# Nanobody mutations against ribosomal protein bL21c

The target is large ribosomal subunit protein bL21c from Guillardia theta: MKYAIIEASGKQFWVEPGRFYDFNSLNVEPGDKIALTRVLLINDNGNITVGKPCLDNVKVEATVLGHLRGQKVTVYKMQPKKKTRKKQGHRTNLTRLLIDNIIN

The starting nanobody is: QVQLQESGGGLVQPGGSLRLSCAASGFTSDDLAMSWVRQAPGEGREWVSVIMIVDGKTTYADSVKGRFTIARDNVKNTLYLLMDSLKSDDTAVYYCARIDVYSTDGWGSWGQGTQVTVSS

Structure prediction before any mutation:
Amino acid sequence: MKYAIIEASGKQFWVEPGRFYDFNSLNVEPGDKIALTRVLLINDNGNITVGKPCLDNVKVEATVLGHLRGQKVTVYKMQPKKKTRKKQGHRTNLTRLLIDNIIN
Amino acid sequence: QVQLQESGGGLVQPGGSLRLSCAASGFTSDDLAMSWVRQAPGEGREWVSVIMIVDGKTTYADSVKGRFTIARDNVKNTLYLLMDSLKSDDTAVYYCARIDVYSTDGWGSWGQGTQVTVSS
């Protein structure tokens, strides 16, 4: 089995070819091919290689499936004099990526 | 809720060709992609190919690139996998998968599968 651990947007993802994962929004279009290069670890059929912190010669190729709406996140602003305080709804958009290949 | 029905599998000699079909219904604007995945006896799942719903772009696993072609007929709501130059290593159960915005398991929704056997 082949898998990798990658880092994107401060999160770690345990990825394998043929699966999709949801990342914080990327400026890409559905159908685009992209590479994820912050690879922390790869397992290649039981042979584990760990980066320091990243593996320079490894990349994870992915295909953009589309964009999804994330959950709403409430953001409080610095507290003013009280009658004007508001809750702001903020929606984090996600980009769904299909992992095509782990190239080492 | 989407029903996926794979067909077209069978026994074929090395170098032969097959066309797999996947009948699907209930597509909406929330659909992202359709794919083929295969599983050989005693092995894990292997992704084969994907086609994007929005623009029809296709991607293939390296093991099948140049030999297999994924295609979709939007009128018949049918996904095809055209397999040429078949090898014994292509022997597997082939599954059609649907990936939409509601899919949560990392693989999408699967059909029942169709057996492809490449043997002399």
């Amino acid at each position: 089995m082949k898998y990798a651990i990658i880092e994107a947007s401060g999160k770690q993802f345990w990825v394998e070819p043929g699966r999709f994962y949801d990342f914080n929004s990327l400026n890409v279009e559905p159908g685009d091919k992209i590479a994820l290069t912050r690879v922390l670890l790869i397992n290649d059929n039981g042979n584990i290689t760990v980066g320091k912190p990243c593996l320079d010669n490894v990349k994870v190729e992915a295909t953009v499936l589309g964009h999804l709406r994330g959950q709403k996140v409430t953001v409080y602003k610095m507290q003013p004099k009280k009658k004007t305080r508001k809750k702001q709804g903020h929606r984090t958009n996600l980009t769904r990526l299909l992992i095509d290949n782990i190239i080492n | 809720q989407v029903q996926l029905q794979e067909s077209g599998g069978g026994l074929v000699q090395p170098g032969g060709s097959l066309r797999l079909s996947c009948a699907a219904s209930g597509f909406t604007s929330d659909d992202l992609a359709m794919s083929w995945v295969r599983q050989a006896p005693g092995e894990g799942r292997e992704w084969v190919s994907v086609i994007m719903i929005v623009d029809g772009k296709t991607t293939y696993a390296d093991s099948v690139k140049g030999r297999f072609t994924i295609a979709r007929d939007n009128v018949k709501n049918t996904l095809y996998l055209l397999m040429d130059s078949l090898k014994s290593d292509d022997t597997a159960v082939y599954y059609c998968a649907r990936i939409d915005v509601y899919s949560t398991d990392g693989w999408g929704s699967w059909g029942q599968g169709t057996q492809v056997t490449v043997s002399s």

The site lies mostly on strands, with hydrophobic target residues F20, L65, L68 and L98 among polar ones such as R19, K33 and R96. The binder's CDR2 lies near target P30 to K33, its CDR3 reaches target G18 to F20 and R96, and its framework W47 rests on target G18, L98 and D100. Numbering is sequential along each chain, with no antibody scheme.

All structures and binding changes here are computational predictions, not measurements. Each candidate is built on and compared with the baseline, the best design so far. Residues are the binder's unless marked as the target's.

## 1. What does V54M/K57S do to binding?

Predicted affinity hardly moves, so the baseline stays. M54 rests against target P30, which valine only grazed, while S57 gives up lysine's salt bridge to target D32 and most of its contact with target G31. The gain and loss may cancel.

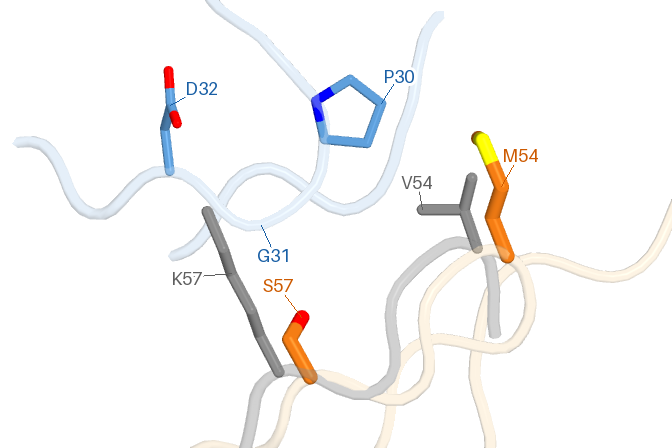
V54M/K57S beside target P30, G31 and D32, with old side chains gray, new ones orange and target residues blue. Only one of the repeated predictions is pictured each time, with dashes for its possible hydrogen bonds; the text counts only contacts that most of the models share.

## 2. How does G108L fare?

It is predicted to weaken binding and is dropped. G108 in CDR3 just brushes target F20, and the leucine cannot be placed reliably. The loop may need glycine's small size or backbone freedom.

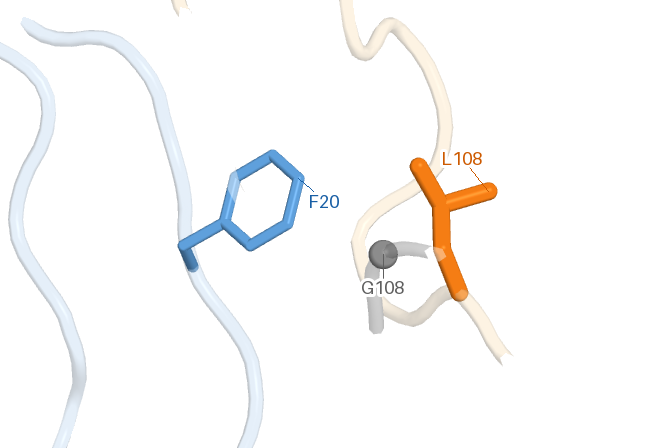
G108L beside target F20.

## 3. What follows from M52W?

Predicted affinity falls sharply, and methionine stays. M52 in CDR2 nestles against target P30, G31 and L65. Tryptophan's position is uncertain, but its rigid rings may be too bulky for this space.

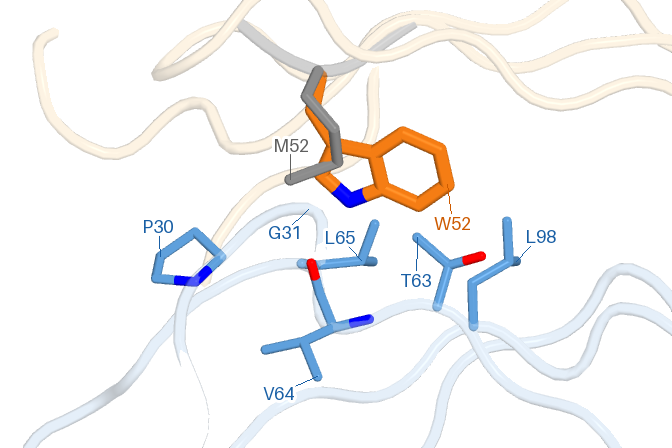
M52W overlaid on the earlier pose, near target P30, G31 and L65.

## 4. What is the effect of V50I/S103K?

The pair is predicted to weaken binding and is set aside. V50 in CDR2 contacts target L98, while S103 in CDR3 lies against target F20 and hydrogen-bonds through its backbone to target R96. Neither replacement has a dependable modelled position. Both are larger, so either could crowd the interface.

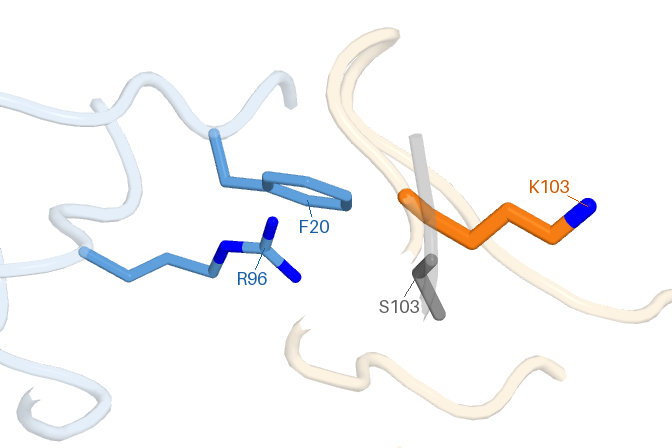
S103K overlaid on the earlier pose, near target F20 and R96.

## 5. How does D105W/G108F compare?

Predicted affinity falls, leaving the baseline unchanged. In CDR3, the D105 backbone hydrogen-bonds to target R19, and G108 skims target F20. Where the new rings would sit is unclear. The result fits a need for glycine at 108, though D105W could also be responsible.

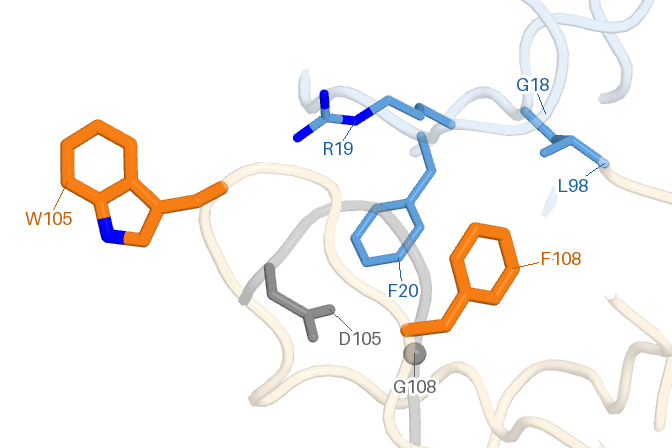
D105W/G108F near target G18, R19, F20 and L98.

## 6. What does M52I do?

It is predicted to strengthen binding and becomes the baseline. I52 keeps the packing on target P30 and L65 but leaves target G31, and V54 now settles against target P30. A compact, branched hydrophobic side chain probably fits here better than flexible methionine or bulky tryptophan.

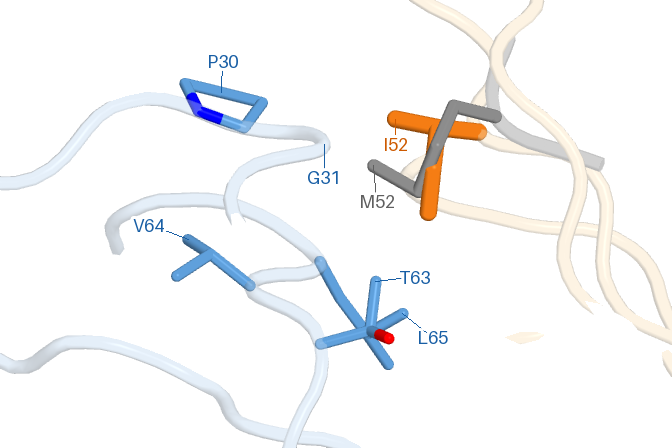
M52I beside target P30, G31 and L65.

## 7. What happens with D105S?

Predicted affinity falls steeply, so aspartate stays. In this baseline D105 only grazes target R19 and F20, and serine keeps just the latter touch. The backbone hydrogen bond between G106 and target F20 also disappears. Aspartate may support the loop's shape or complement the charge of target R19; its light contacts alone do not explain so large a loss.

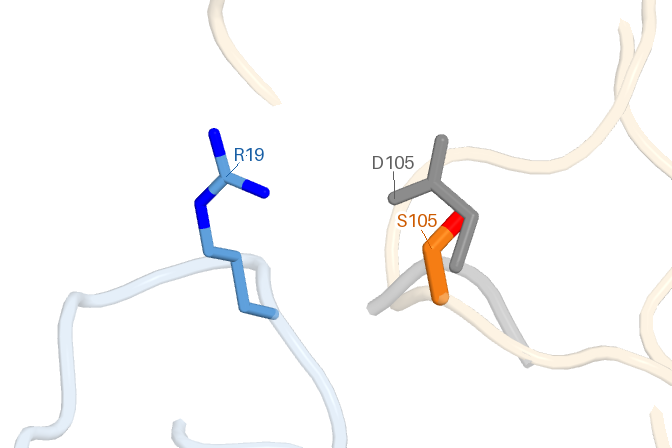
D105S beside target R19.

## 8. How does W107Y fare?

Predicted affinity is about level, and the baseline stands. W107 in CDR3 lies against target G18 and R19, whereas tyrosine hydrogen-bonds to the target G18 backbone and leans on target F20. T59 gains packing and a hydrogen bond with target D100, but G106 loses its backbone bond to target F20. These changes plausibly offset one another.

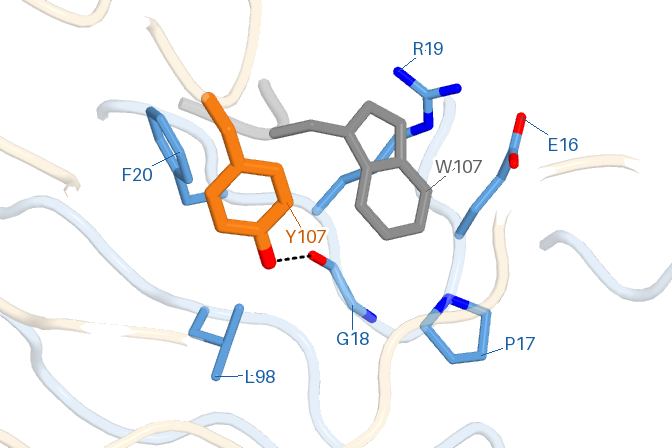
W107Y near target G18, R19 and F20.

## 9. What follows from G106Q?

Predicted affinity rises, and G106Q joins M52I in the baseline. This CDR3 position exchanges glycine's backbone bond to target F20 for packing against target R19. T59 gains a hydrogen bond to target D100, and K65 no longer sits near the like-charged target K33. Together these seem to outweigh the lost packing of S103 on target F20 and W107 on target G18.

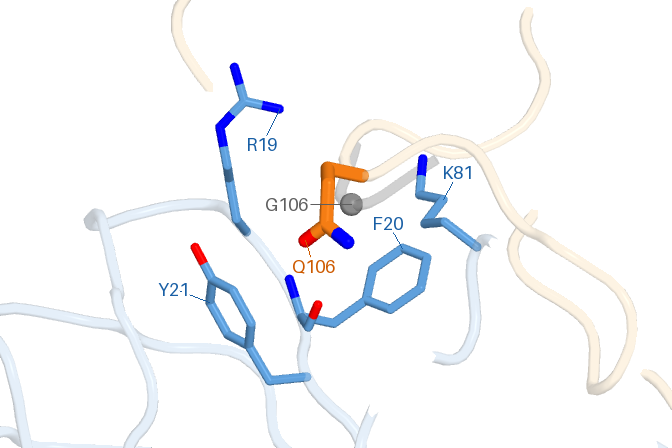
G106Q near target R19, F20, Y21 and K81.

## 10. What is the effect of I52F/D105G?

This candidate is predicted to weaken binding greatly and is discarded. I52 contacts target P30 and L65, and D105 brushes target F20; neither replacement can be located with confidence. An aromatic at 52 and the removal of aspartate at 105 each fare badly in earlier candidates, so both may contribute.

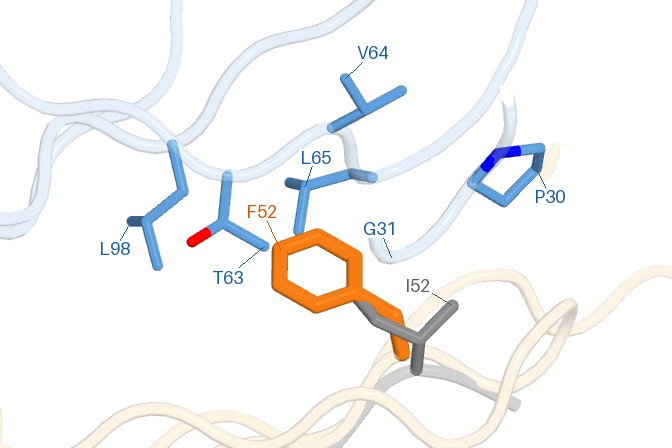
I52F overlaid on the earlier pose, near target P30, G31 and L65.

## 11. How does T58Q compare?

Predicted affinity falls, so threonine remains. The T58 backbone in CDR2 hydrogen-bonds to target K33, which Q58 scarcely reaches. Because the lost bond involves the backbone, branched threonine may act by holding this stretch in a suitable shape.

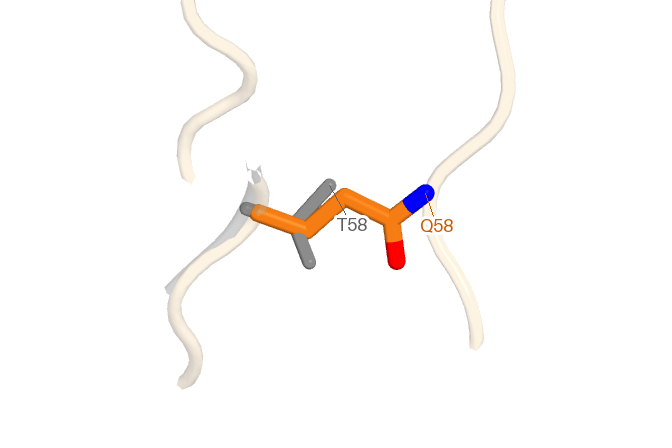
T58Q, with no target residue close enough to be drawn.

## 12. What happens with I99M/S103I?

Predicted affinity falls a long way, and neither CDR3 mutation is kept. M99 retains isoleucine's contacts with target F20 and L65 and adds target R96, while I103 preserves the backbone bond to that arginine. Q106 gains packing on target F20, and W107 a hydrogen bond to the target G18 backbone. These contacts do not explain the loss: a busier interface need not be a better one.

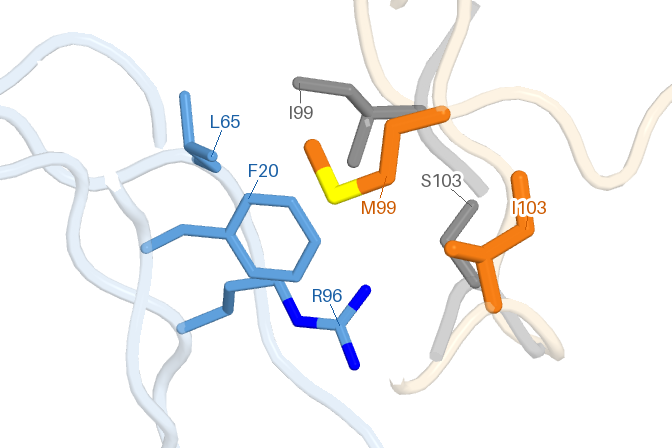
I99M/S103I beside target F20, L65 and R96.

## 13. What does D55N/W107Y do?

The pair is predicted to strengthen binding and is carried forward. D55 in CDR2 only skims target P30 and G31, but asparagine, whose amide can donate a hydrogen bond, bonds to the target P30 backbone. Y107 replaces tryptophan's now faint contacts with a hydrogen bond to the target G18 backbone, while I52 loses its packing on target P30. The neutral result for W107Y alone hints that N55 matters, but that baseline differs, so the credit stays with the pair.

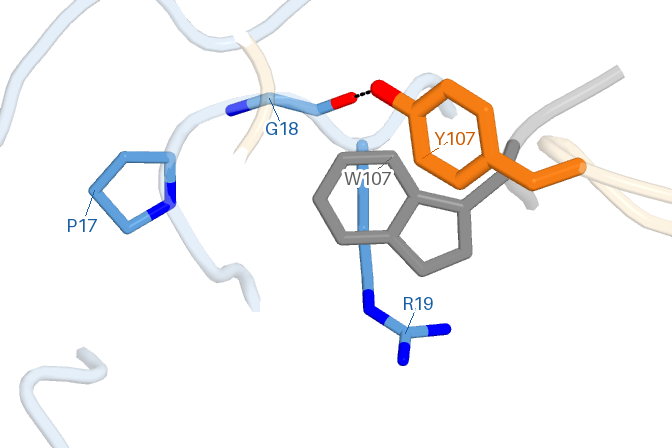
W107Y beside target P17, G18 and R19.

## 14. How does T59Y fare?

Predicted affinity falls, and the baseline holds. T59 in CDR2 hydrogen-bonds to target K33 and D100 and sits against target T63 and D100. Tyrosine instead bonds to the target G31 backbone and lies on target G31, K33 and T63. L32 gains contact with target L65, and Q106 with target Y21 and the target F20 backbone, but apparently these cannot replace threonine's polar links.

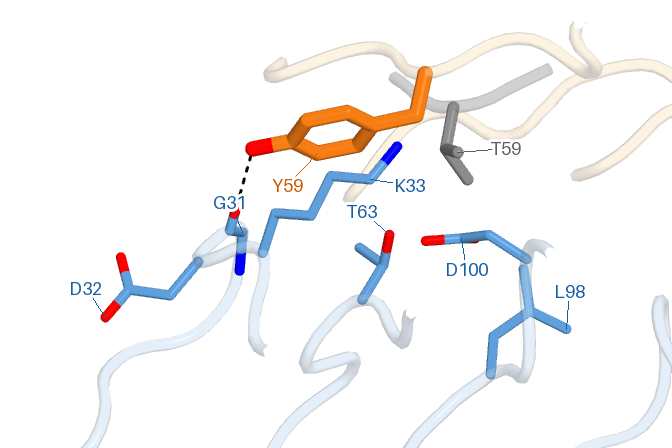
T59Y near target G31, K33, T63 and D100.

## 15. What follows from T59K?

It is predicted to weaken binding and is dropped. Lysine keeps only the packing on target T63, although I52 regains target P30. No salt bridge to target D100 appears. As with tyrosine, losing the hydrogen bonds to target K33 and D100 is the likely cost.

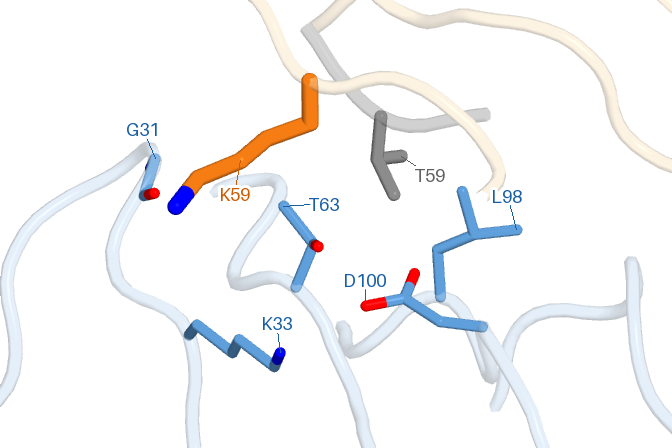
T59K near target K33, T63 and D100.

## 16. What is the effect of V50S/V101R?

Predicted affinity is essentially unchanged, so the baseline stays. S50 loses most of valine's contact with target L98. In CDR3, R101 keeps valine's packing on target L68 and adds a hydrogen bond to the target H67 backbone, which may make up the difference.

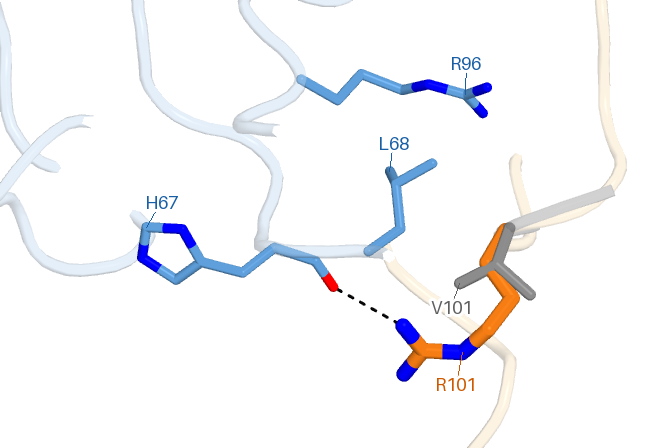
V101R beside target H67, L68 and R96.

## What does this target want from a binder?

The best design is candidate 13, carrying M52I/D55N/G106Q/W107Y: QVQLQESGGGLVQPGGSLRLSCAASGFTSDDLAMSWVRQAPGEGREWVSVIIIVNGKTTYADSVKGRFTIARDNVKNTLYLLMDSLKSDDTAVYYCARIDVYSTDQYGSWGQGTQVTVSS

Its predicted affinity is far above the starting design's, and its interface is modelled with moderate confidence.

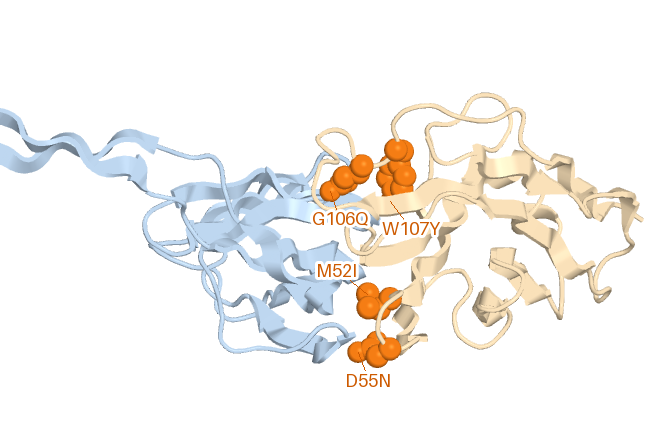
The whole final complex, with the target pale blue, the binder pale orange and side chains that differ from the start as orange spheres.

The predictions favor hydrophobic cover for the target's nonpolar residues: W47 and V50 on target L98, I52 on target L65, I99 on target F20 and L65, and V101 on target L68. At 52, compact isoleucine does best of the residues tried.

Around that patch, they favor polar groups that reach specific partners. Short, hydroxyl-bearing T59 links target K33 and D100, the N55 amide and Y107 hydroxyl meet the target backbone at P30 and G18, and D62 bonds to target N101. The T58 backbone holds target K33, and the backbones of binder D100 and S103 hold target R96. Glutamine is preferred to glycine at 106, where it ends up against target F20.

The predictions disfavor aromatics at 52, longer side chains at 58 and 59, bulk at 108 and the loss of aspartate at 105. Larger residues at 103 are also suspect, though they appear only in pairs. Light contact does not make a position free to change, as D105 and G108 show.